Biochemist: The target is a ParB/Sulfiredoxin domain-containing protein from an unclassified Psychromonas.

Target sequence: MIGYPKHFLFFLLSKGETFKLQHICVNDVTVGQNPKSLFYPPKTYVFKKDGDWDKDTIEIEQHPLYISYKQRIIEHKKWEETPYYEKALALTENGGTFRGGDFKRNEIHVFFQNCDKLISEIKNFGYKSNQQLFSEKKINKITLLSQEVTMNLSRDNKYILNDGWNRFIIAKILGLKTIPVRVLIKHKKNLRG

Starting minibinder: SKKKEQFEKQKEKFSILSKYKKYKDKNGLPSKKEIEKVADVLADLAMLMIDLDEEPGYTDEEKEEVKDILVENIYDLAIDDEYMDFAFELFV

Computed backbone of the complex, before any changes:
Amino acid sequence: MIGYPKHFLFFLLSKGETFKLQHICVNDVTVGQNPKSLFYPPKTYVFKKDGDWDKDTIEIEQHPLYISYKQRIIEHKKWEETPYYEKALALTENGGTFRGGDFKRNEIHVFFQNCDKLISEIKNFGYKSNQQLFSEKKINKITLLSQEVTMNLSRDNKYILNDGWNRFIIAKILGLKTIPVRVLIKHKKNLRG
Amino acid sequence: SKKKEQFEKQKEKFSILSKYKKYKDKNGLPSKKEIEKVADVLADLAMLMIDLDEEPGYTDEEKEEVKDILVENIYDLAIDDEYMDFAFELFV
Repeated sequence: MIGYPKHFLFFLLSKGETFKLQHICVNDVTVGQNPKSLFYPPKTYVFKKDGDWDKDTIEIEQHPLYISYKQRIIEHKKWEETPYYEKALALTENGGTFRGGDFKRNEIHVFFQNCDKLISEIKNFGYKSNQQLFSEKKINKITLLSQEVTMNLSRDNKYILNDGWNRFIIAKILGLKTIPVRVLIKHKKNLRG
Repeated sequence: SKKKEQFEKQKEKFSILSKYKKYKDKNGLPSKKEIEKVADVLADLAMLMIDLDEEPGYTDEEKEEVKDILVENIYDLAIDDEYMDFAFELFV
């Protein structure tokens, strides 16, 4: 894969719309993109995209990551007692890796330590957008543009969580009412746009 | 790989154009000729990115629509120093 800055193309094609932060109601977002769906192509440069990528979504509250954050935050369980930790152990068995090659068996604790840091930061300092973190010089410009919580808009004008699952899930469990997001792809048949 | 070489050549050309600040005249105002040079390079980079991303979802009609959108949008972006600084940071 050639590592081109795809977000600049999104910026050009949307005339800056993908750069805008939009504040959305957290409770309006109940589903996320399913990377195992035959219809979901995660790599498109077209801001308005046709096709069935807005079908066969995942219910966020049934996802092992959500369940595990809820057990951690609300029930005060250890990560080792959660389904997402069990998934990490299964994936790292026999030399496998977790999170697309980022973590081996002896490194999965780093991922969960980072989850705890993120929970603490949001509890203590609230939700900060990447734009705010960039203005505070805590992240670089590539991170600002490529790693914000992103949503897609379905043909029925419903938000579908695209990326930033950790921050979004924490915000949802902590009861935040609104957060800033970017809309990356809007369905071509969405008439409200 | 020919298109990858073209992409790298256009990145270098964009870097040179941005370093010399040739899209501004002596009074600090963008000249139309310099804006057109920068816009041409940005359009080439954008179309090369589409060609090099082996996603087969673009039809010939979609590629023409993308090109038309880019031509319209890039001029507005090329006269804005904030966006040009951003483009420089992304490619250089």

Structural biologist: None of these binders has been made or assayed, so every structure and outcome is a prediction.

Biochemist: What do Y58M and V66F do?

Structural biologist: They underperform in silico against the starting design, our template. A loop tyrosine becomes methionine and a helix 3 valine becomes aromatic. Neither design docks convincingly, so contacts cannot explain the result.

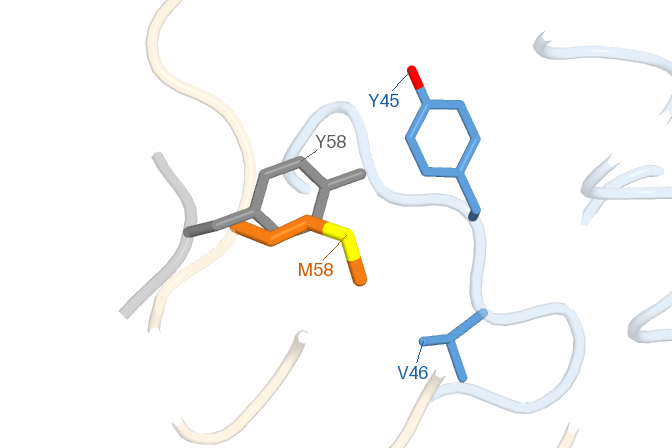
Y58M near target Tyr45 and Val46, with the old side chain gray, the new one orange and target residues blue. In every panel, a dashed line is a polar contact in that particular model; only those that persist from model to model count as bonds in the text.

Biochemist: What about L70K with L77F?

Structural biologist: That pair is inferior by the score. Two helix 3 leucines give way to a positive charge and a ring, and the binder's placement remains uncertain.

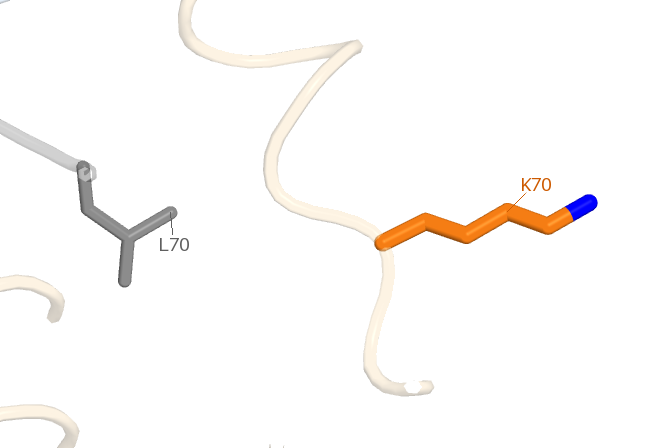
L70K, with no target residue near enough to draw.

Biochemist: And L70Y with F86Y?

Structural biologist: It also underperforms. Tyrosines add hydroxyl groups to helices 3 and 4, but no reliable interface emerges to interpret.

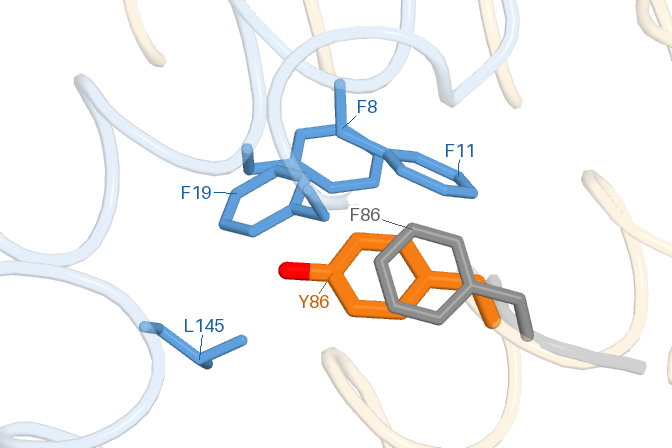
F86Y with target Phe8, Phe11, Phe19 and Leu145.

Biochemist: How do A46T and F86R fare?

Structural biologist: They score as inferior to the template. Helix 2 gains a branched side chain and helix 4 a positive charge, with the docking still unresolved.

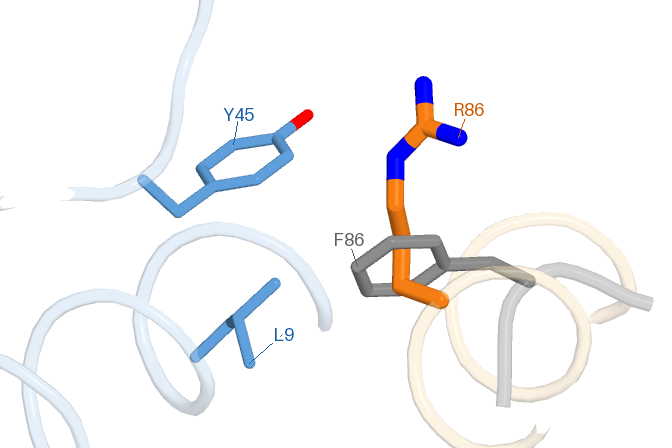
F86R with target Leu9 and Tyr45.

Biochemist: What comes of Y58W and N73Y?

Structural biologist: This round underperforms in silico. Added aromatic bulk in the loop and helix 3 yields no trustworthy binding geometry.

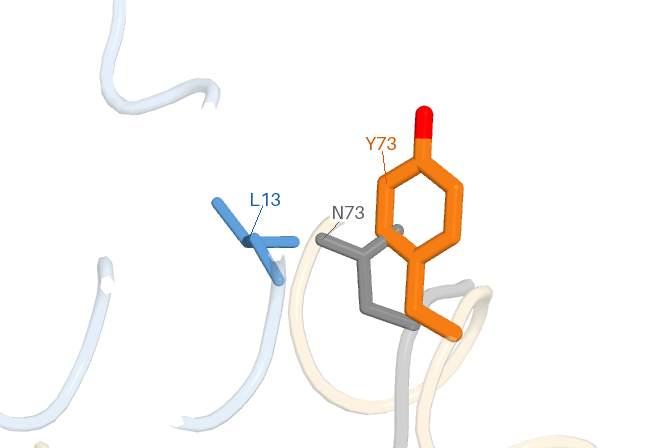
N73Y beside target Leu13.

Biochemist: And K13F with F86D?

Structural biologist: That design is far superior by the score and becomes the template. The binder now has a defined position. Its Phe13, in helix 1, rests against target Phe8 and Leu12, while its Asp86, in helix 4, meets target Phe11.

A phenyl ring plausibly suits that greasy target helix better than a charged lysine does. Aspartate is a less obvious partner for a ring, and since the edits arrive together, neither can take sole credit.

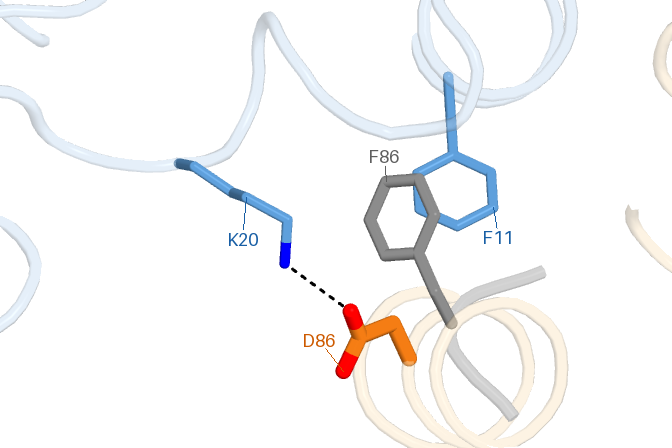
F86D with target Phe11 and Lys20.

Biochemist: What happens with I69Y and F91L?

Structural biologist: They underperform by a wide margin. In the template, binder Ile69 in helix 3 touches target Leu13, and binder Phe91 in helix 4 nestles among target His7, Phe8, Phe11, Phe19 and Leu145. The variant no longer docks reliably. Leucine may underfill that aromatic pocket, tyrosine may crowd the spot isoleucine fits, or both.

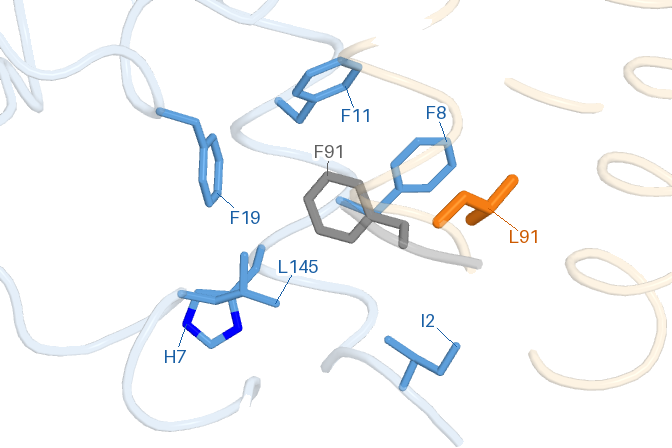
F91L with target Ile2, His7, Phe8, Phe11, Phe19 and Leu145.

Biochemist: How about Q6E and P56F?

Structural biologist: They outperform the template in silico, and both are carried forward. Binder Pro56, in a loop, has no lasting target contact, whereas phenylalanine there reaches target Lys6, Leu9 and Phe10. In helix 1, binder position 6 lies against target Pro5 as either glutamine or glutamate.

Elsewhere, binder Ile69 loses target Leu13, and binder Tyr83 loses its hydrogen bond to the backbone of target Leu12. The loop's new hydrophobic packing may outweigh those losses, though P56F is never tried alone.

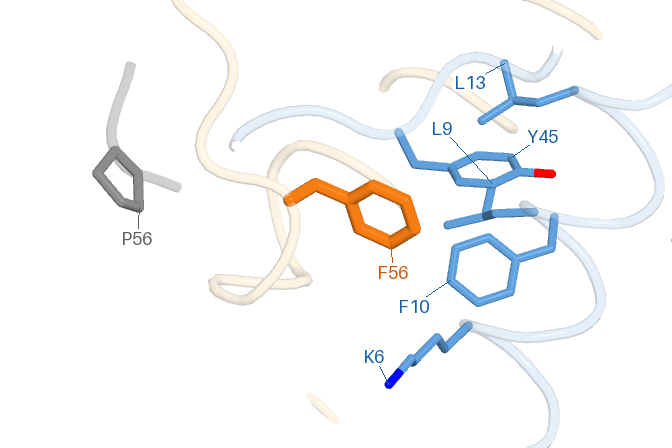
P56F with target Lys6, Leu9, Phe10, Leu13 and Tyr45.

Biochemist: What do E6D and E55H give?

Structural biologist: A design that is inferior by the score. The shorter binder Asp6 still touches target Pro5. In the loop, binder Glu55 lies along target Lys6 and forms a salt bridge with it, while histidine only grazes target Thr44. Losing that charge pair is the likeliest cost, as histidine is mostly neutral.

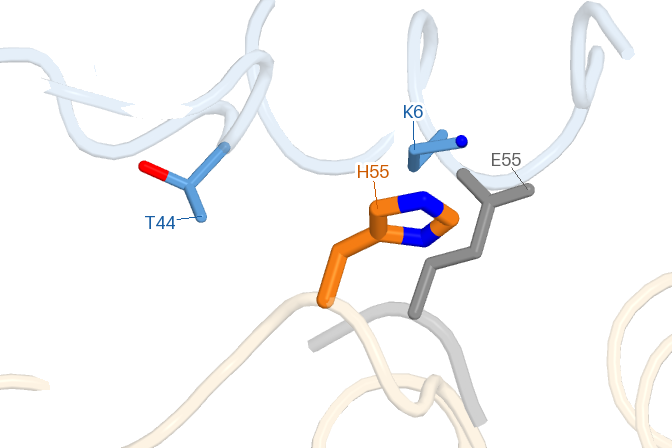
E55H with target Lys6 and Thr44.

Biochemist: And Y20F with D40E?

Structural biologist: The pair underperforms. These positions, in helices 1 and 2, have no consistent target partner before or after. Binder Phe91 even picks up target Tyr4, so the contacts leave the decline unexplained.

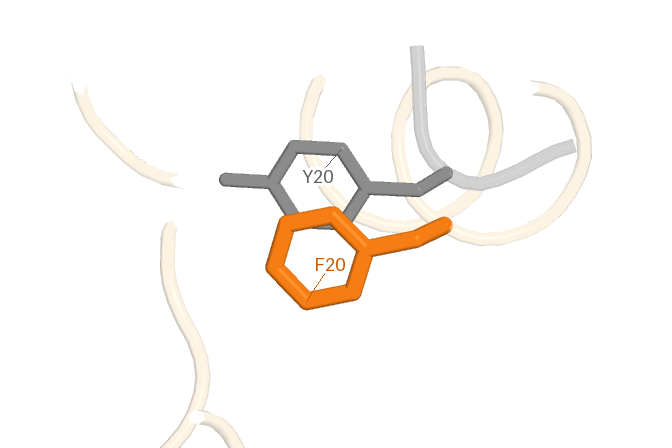
Y20F, with no target residue close enough to show.

Biochemist: Where do Q10M and L48E land?

Structural biologist: They are inferior to the template by the score. Binder Gln10, in helix 1, touches target Phe8, and methionine extends that to target Gly3, Tyr4 and Pro5. Binder Tyr58 also gains target Val46. Binder position 48 stays off the interface, but swapping its leucine for a charge might disturb how helix 2 packs within the binder, masking any benefit.

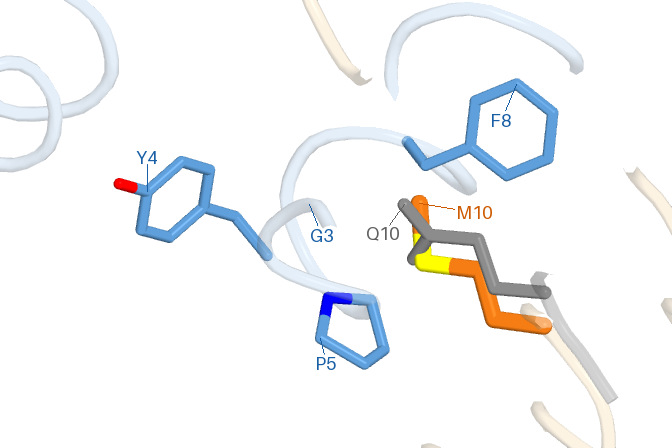
Q10M with target Gly3, Tyr4, Pro5 and Phe8.

Biochemist: What about E62Q and D76T?

Structural biologist: They underperform in silico. Both remove acids from helix 3. Binder Glu62 only brushes target Thr44, and glutamine gives that up. Binder Asp76 makes a salt bridge to target Lys15, which threonine can touch but cannot match in charge. That loss probably matters more, and binder Tyr83 regaining its hydrogen bond to target Leu12 does not rescue the design.

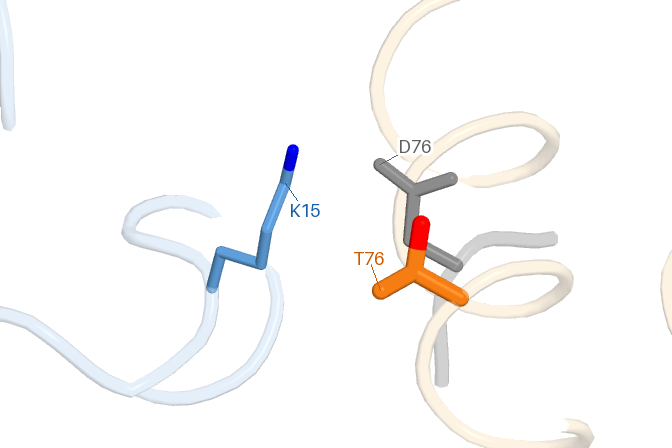
D76T beside target Lys15.

Biochemist: And Y58L with L90Y?

Structural biologist: The result is far inferior by the score. Binder Tyr58 rests on target Thr44 and hydrogen-bonds to the backbone of target Tyr45. Leucine touches that tyrosine but has no hydroxyl to offer.

In helix 4, binder Leu90 sits against target Phe11 and Phe19. Tyrosine keeps Phe19, bonds to its backbone and adds target Leu145, but leaves Phe11. Its own backbone still bonds to target Lys141, and binder Tyr83 regains its bond to target Leu12. Either the lost loop bond or the lost Phe11 packing could outweigh these gains.

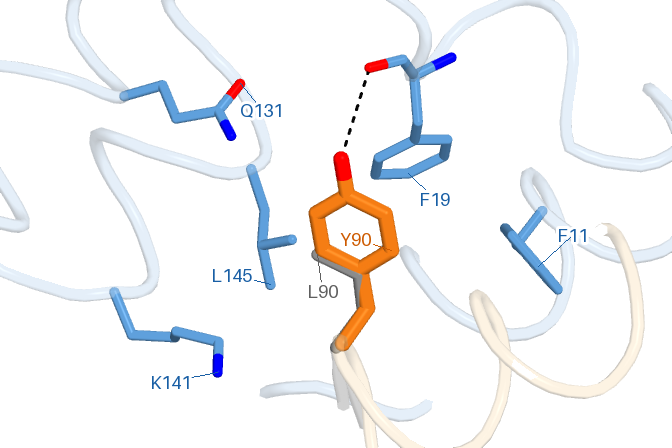
L90Y with target Phe11, Phe19, Gln131, Lys141 and Leu145.

Biochemist: How do F7N and D86L compare?

Structural biologist: They underperform heavily. Binder Phe7, in helix 1, leans on target Ile2, whereas asparagine just skims target Pro5. Binder Leu86 meets target Phe11 as aspartate does. Elsewhere, binder Phe56 loses target Phe10 and binder Leu90 gains target Leu145. Lost hydrophobic packing may contribute, but the contacts reveal no fault in the new leucine.

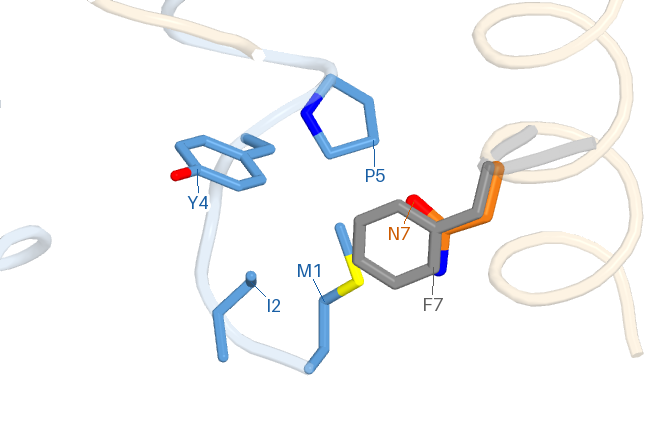
F7N with target Met1, Ile2, Tyr4 and Pro5.

Biochemist: What follows from E89D and L90E?

Structural biologist: That round is far inferior by the score. Shortening binder Glu89 removes a marginal contact with target Lys141. Binder Glu90 keeps the backbone hydrogen bond to that lysine and adds a salt bridge, but abandons target Phe11 and Phe19. A charge pair seems a poor trade for covering those rings.

Binder Tyr58 also loses its hydrogen bond to target Tyr45, although binder Phe56 now reaches that residue and binder Gln10 gains target Gly3 and Pro5.

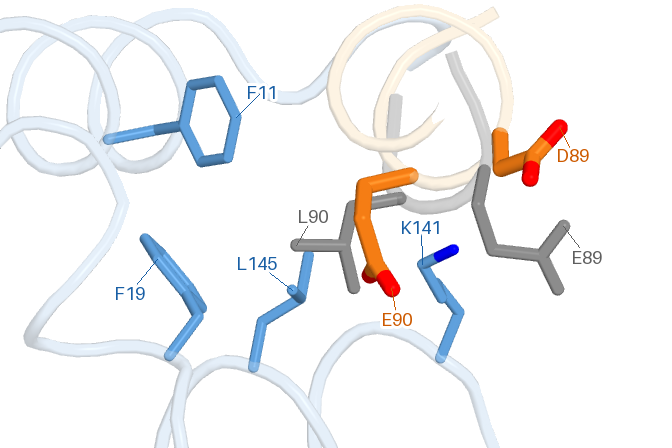
L90E and E89D with target Phe11, Phe19, Lys141 and Leu145.

Biochemist: And N73F with Y83I?

Structural biologist: They underperform in silico. Binder Asn73, in helix 3, touches target Lys15 and hydrogen-bonds to the backbone of target Leu12 and Leu13, near the end of their helix. Phenylalanine contacts target Phe11, Leu12 and Lys15 but cannot make those bonds. In helix 4, binder Tyr83 lies against target Phe11 and Lys15, and isoleucine holds neither.

Binder Asp76 also loses its salt bridge to target Lys15, which binder Glu72 takes over, and binder Asp86 leaves target Phe11. Binder Phe56 gains target Leu13 and Tyr45, but the new contacts apparently fail to replace the old.

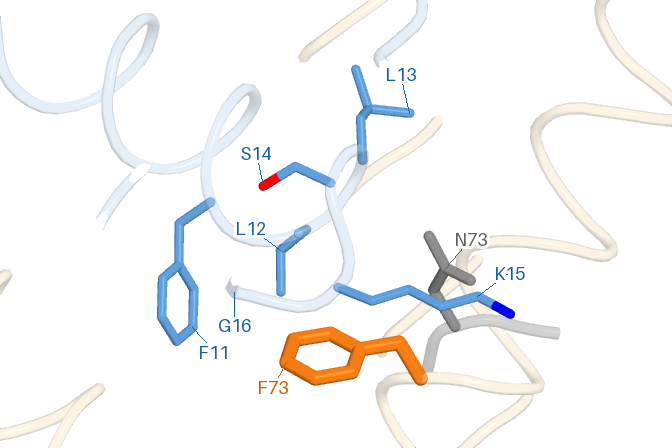
N73F with the target stretch from Phe11 to Gly16.

Biochemist: What about F7K and Q10F?

Structural biologist: They are about level by the score, so the template stays. Binder position 7 trades target Ile2 for Pro5. The new ring at binder position 10 keeps target Phe8 and adds target Met1, Gly3, Tyr4 and Pro5, while binder Met49 loses target Pro5. Gaining one aromatic contact patch may offset losing another.

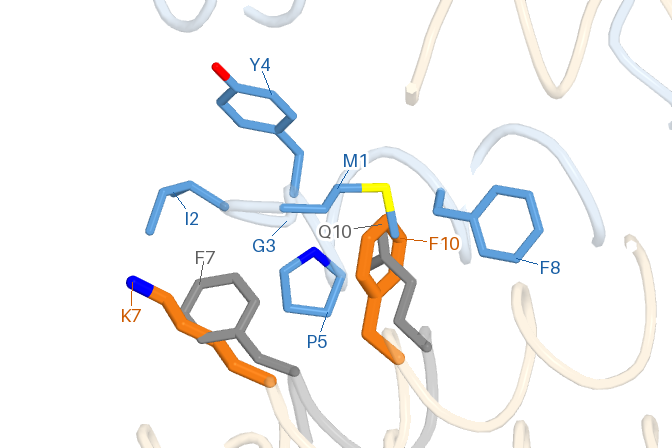
Q10F and F7K with target Met1, Ile2, Gly3, Tyr4, Pro5 and Phe8.

Biochemist: And F7N with I79V?

Structural biologist: This pair underperforms. Binder Asn7 again gives up target Ile2 for a glancing contact with Pro5, even as binder Gln10 gains target Gly3 and Pro5. Binder position 79, in helix 3, has no stable target contact either way. Both rounds containing F7N decline, suggesting the ring is useful. The steeper fall alongside D86L hints that this edit carries its own cost.

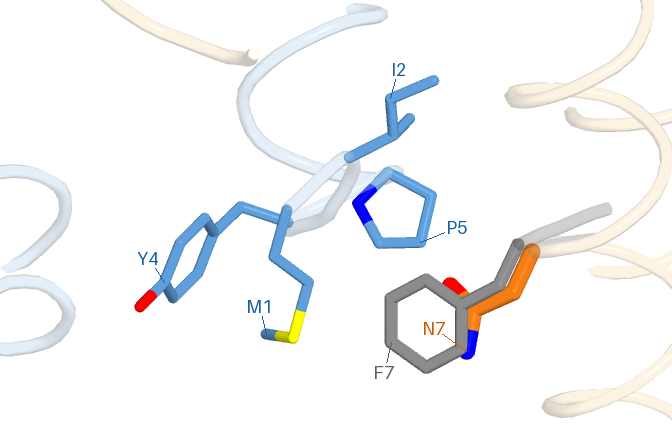
F7N near target Met1, Ile2, Tyr4 and Pro5.

Biochemist: Which design is best overall?

Structural biologist: The template carrying Q6E, K13F, P56F and F86D. It is far superior to the start by the score, and its interface is predicted with confidence.

Final sequence: SKKKEEFEKQKEFFSILSKYKKYKDKNGLPSKKEIEKVADVLADLAMLMIDLDEEFGYTDEEKEEVKDILVENIYDLAIDDEYMDDAFELFV

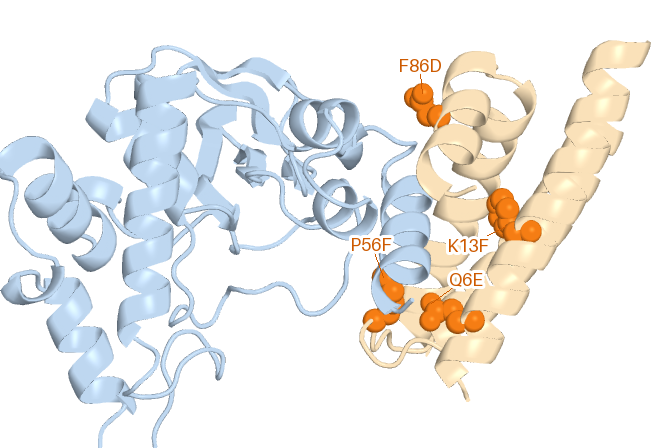
The final complex, with the target pale blue, the binder pale orange and the side chains changed from the start as orange spheres.

Biochemist: So what does this target want from a binder?

Structural biologist: The predictions favor hydrophobic cover for the target helix bearing Phe8, Leu9, Phe10, Phe11, Leu12 and Leu13. On the binder, that means aromatic rings at 13, 56 and 91 and leucine at 90, supported by Phe14, Met49, Ile50, Leu70, Tyr83 and Ala87, with Phe7 reaching target Ile2.

Around that patch, they favor binder acids at 55 and 76 facing target Lys6 and Lys15, and binder Tyr58 and Asn73 for hydrogen bonds to the target backbone. Binder Asp86 belongs to the best design, though its role is unclear.

Because the edits come in pairs, each preference is an inference. With that caution, the predictions argue against shrinking binder Phe91, putting a polar group at 90 or asparagine at 7, neutralizing the salt-bridging acids, or trading hydrogen bonds to the target backbone for nonpolar packing.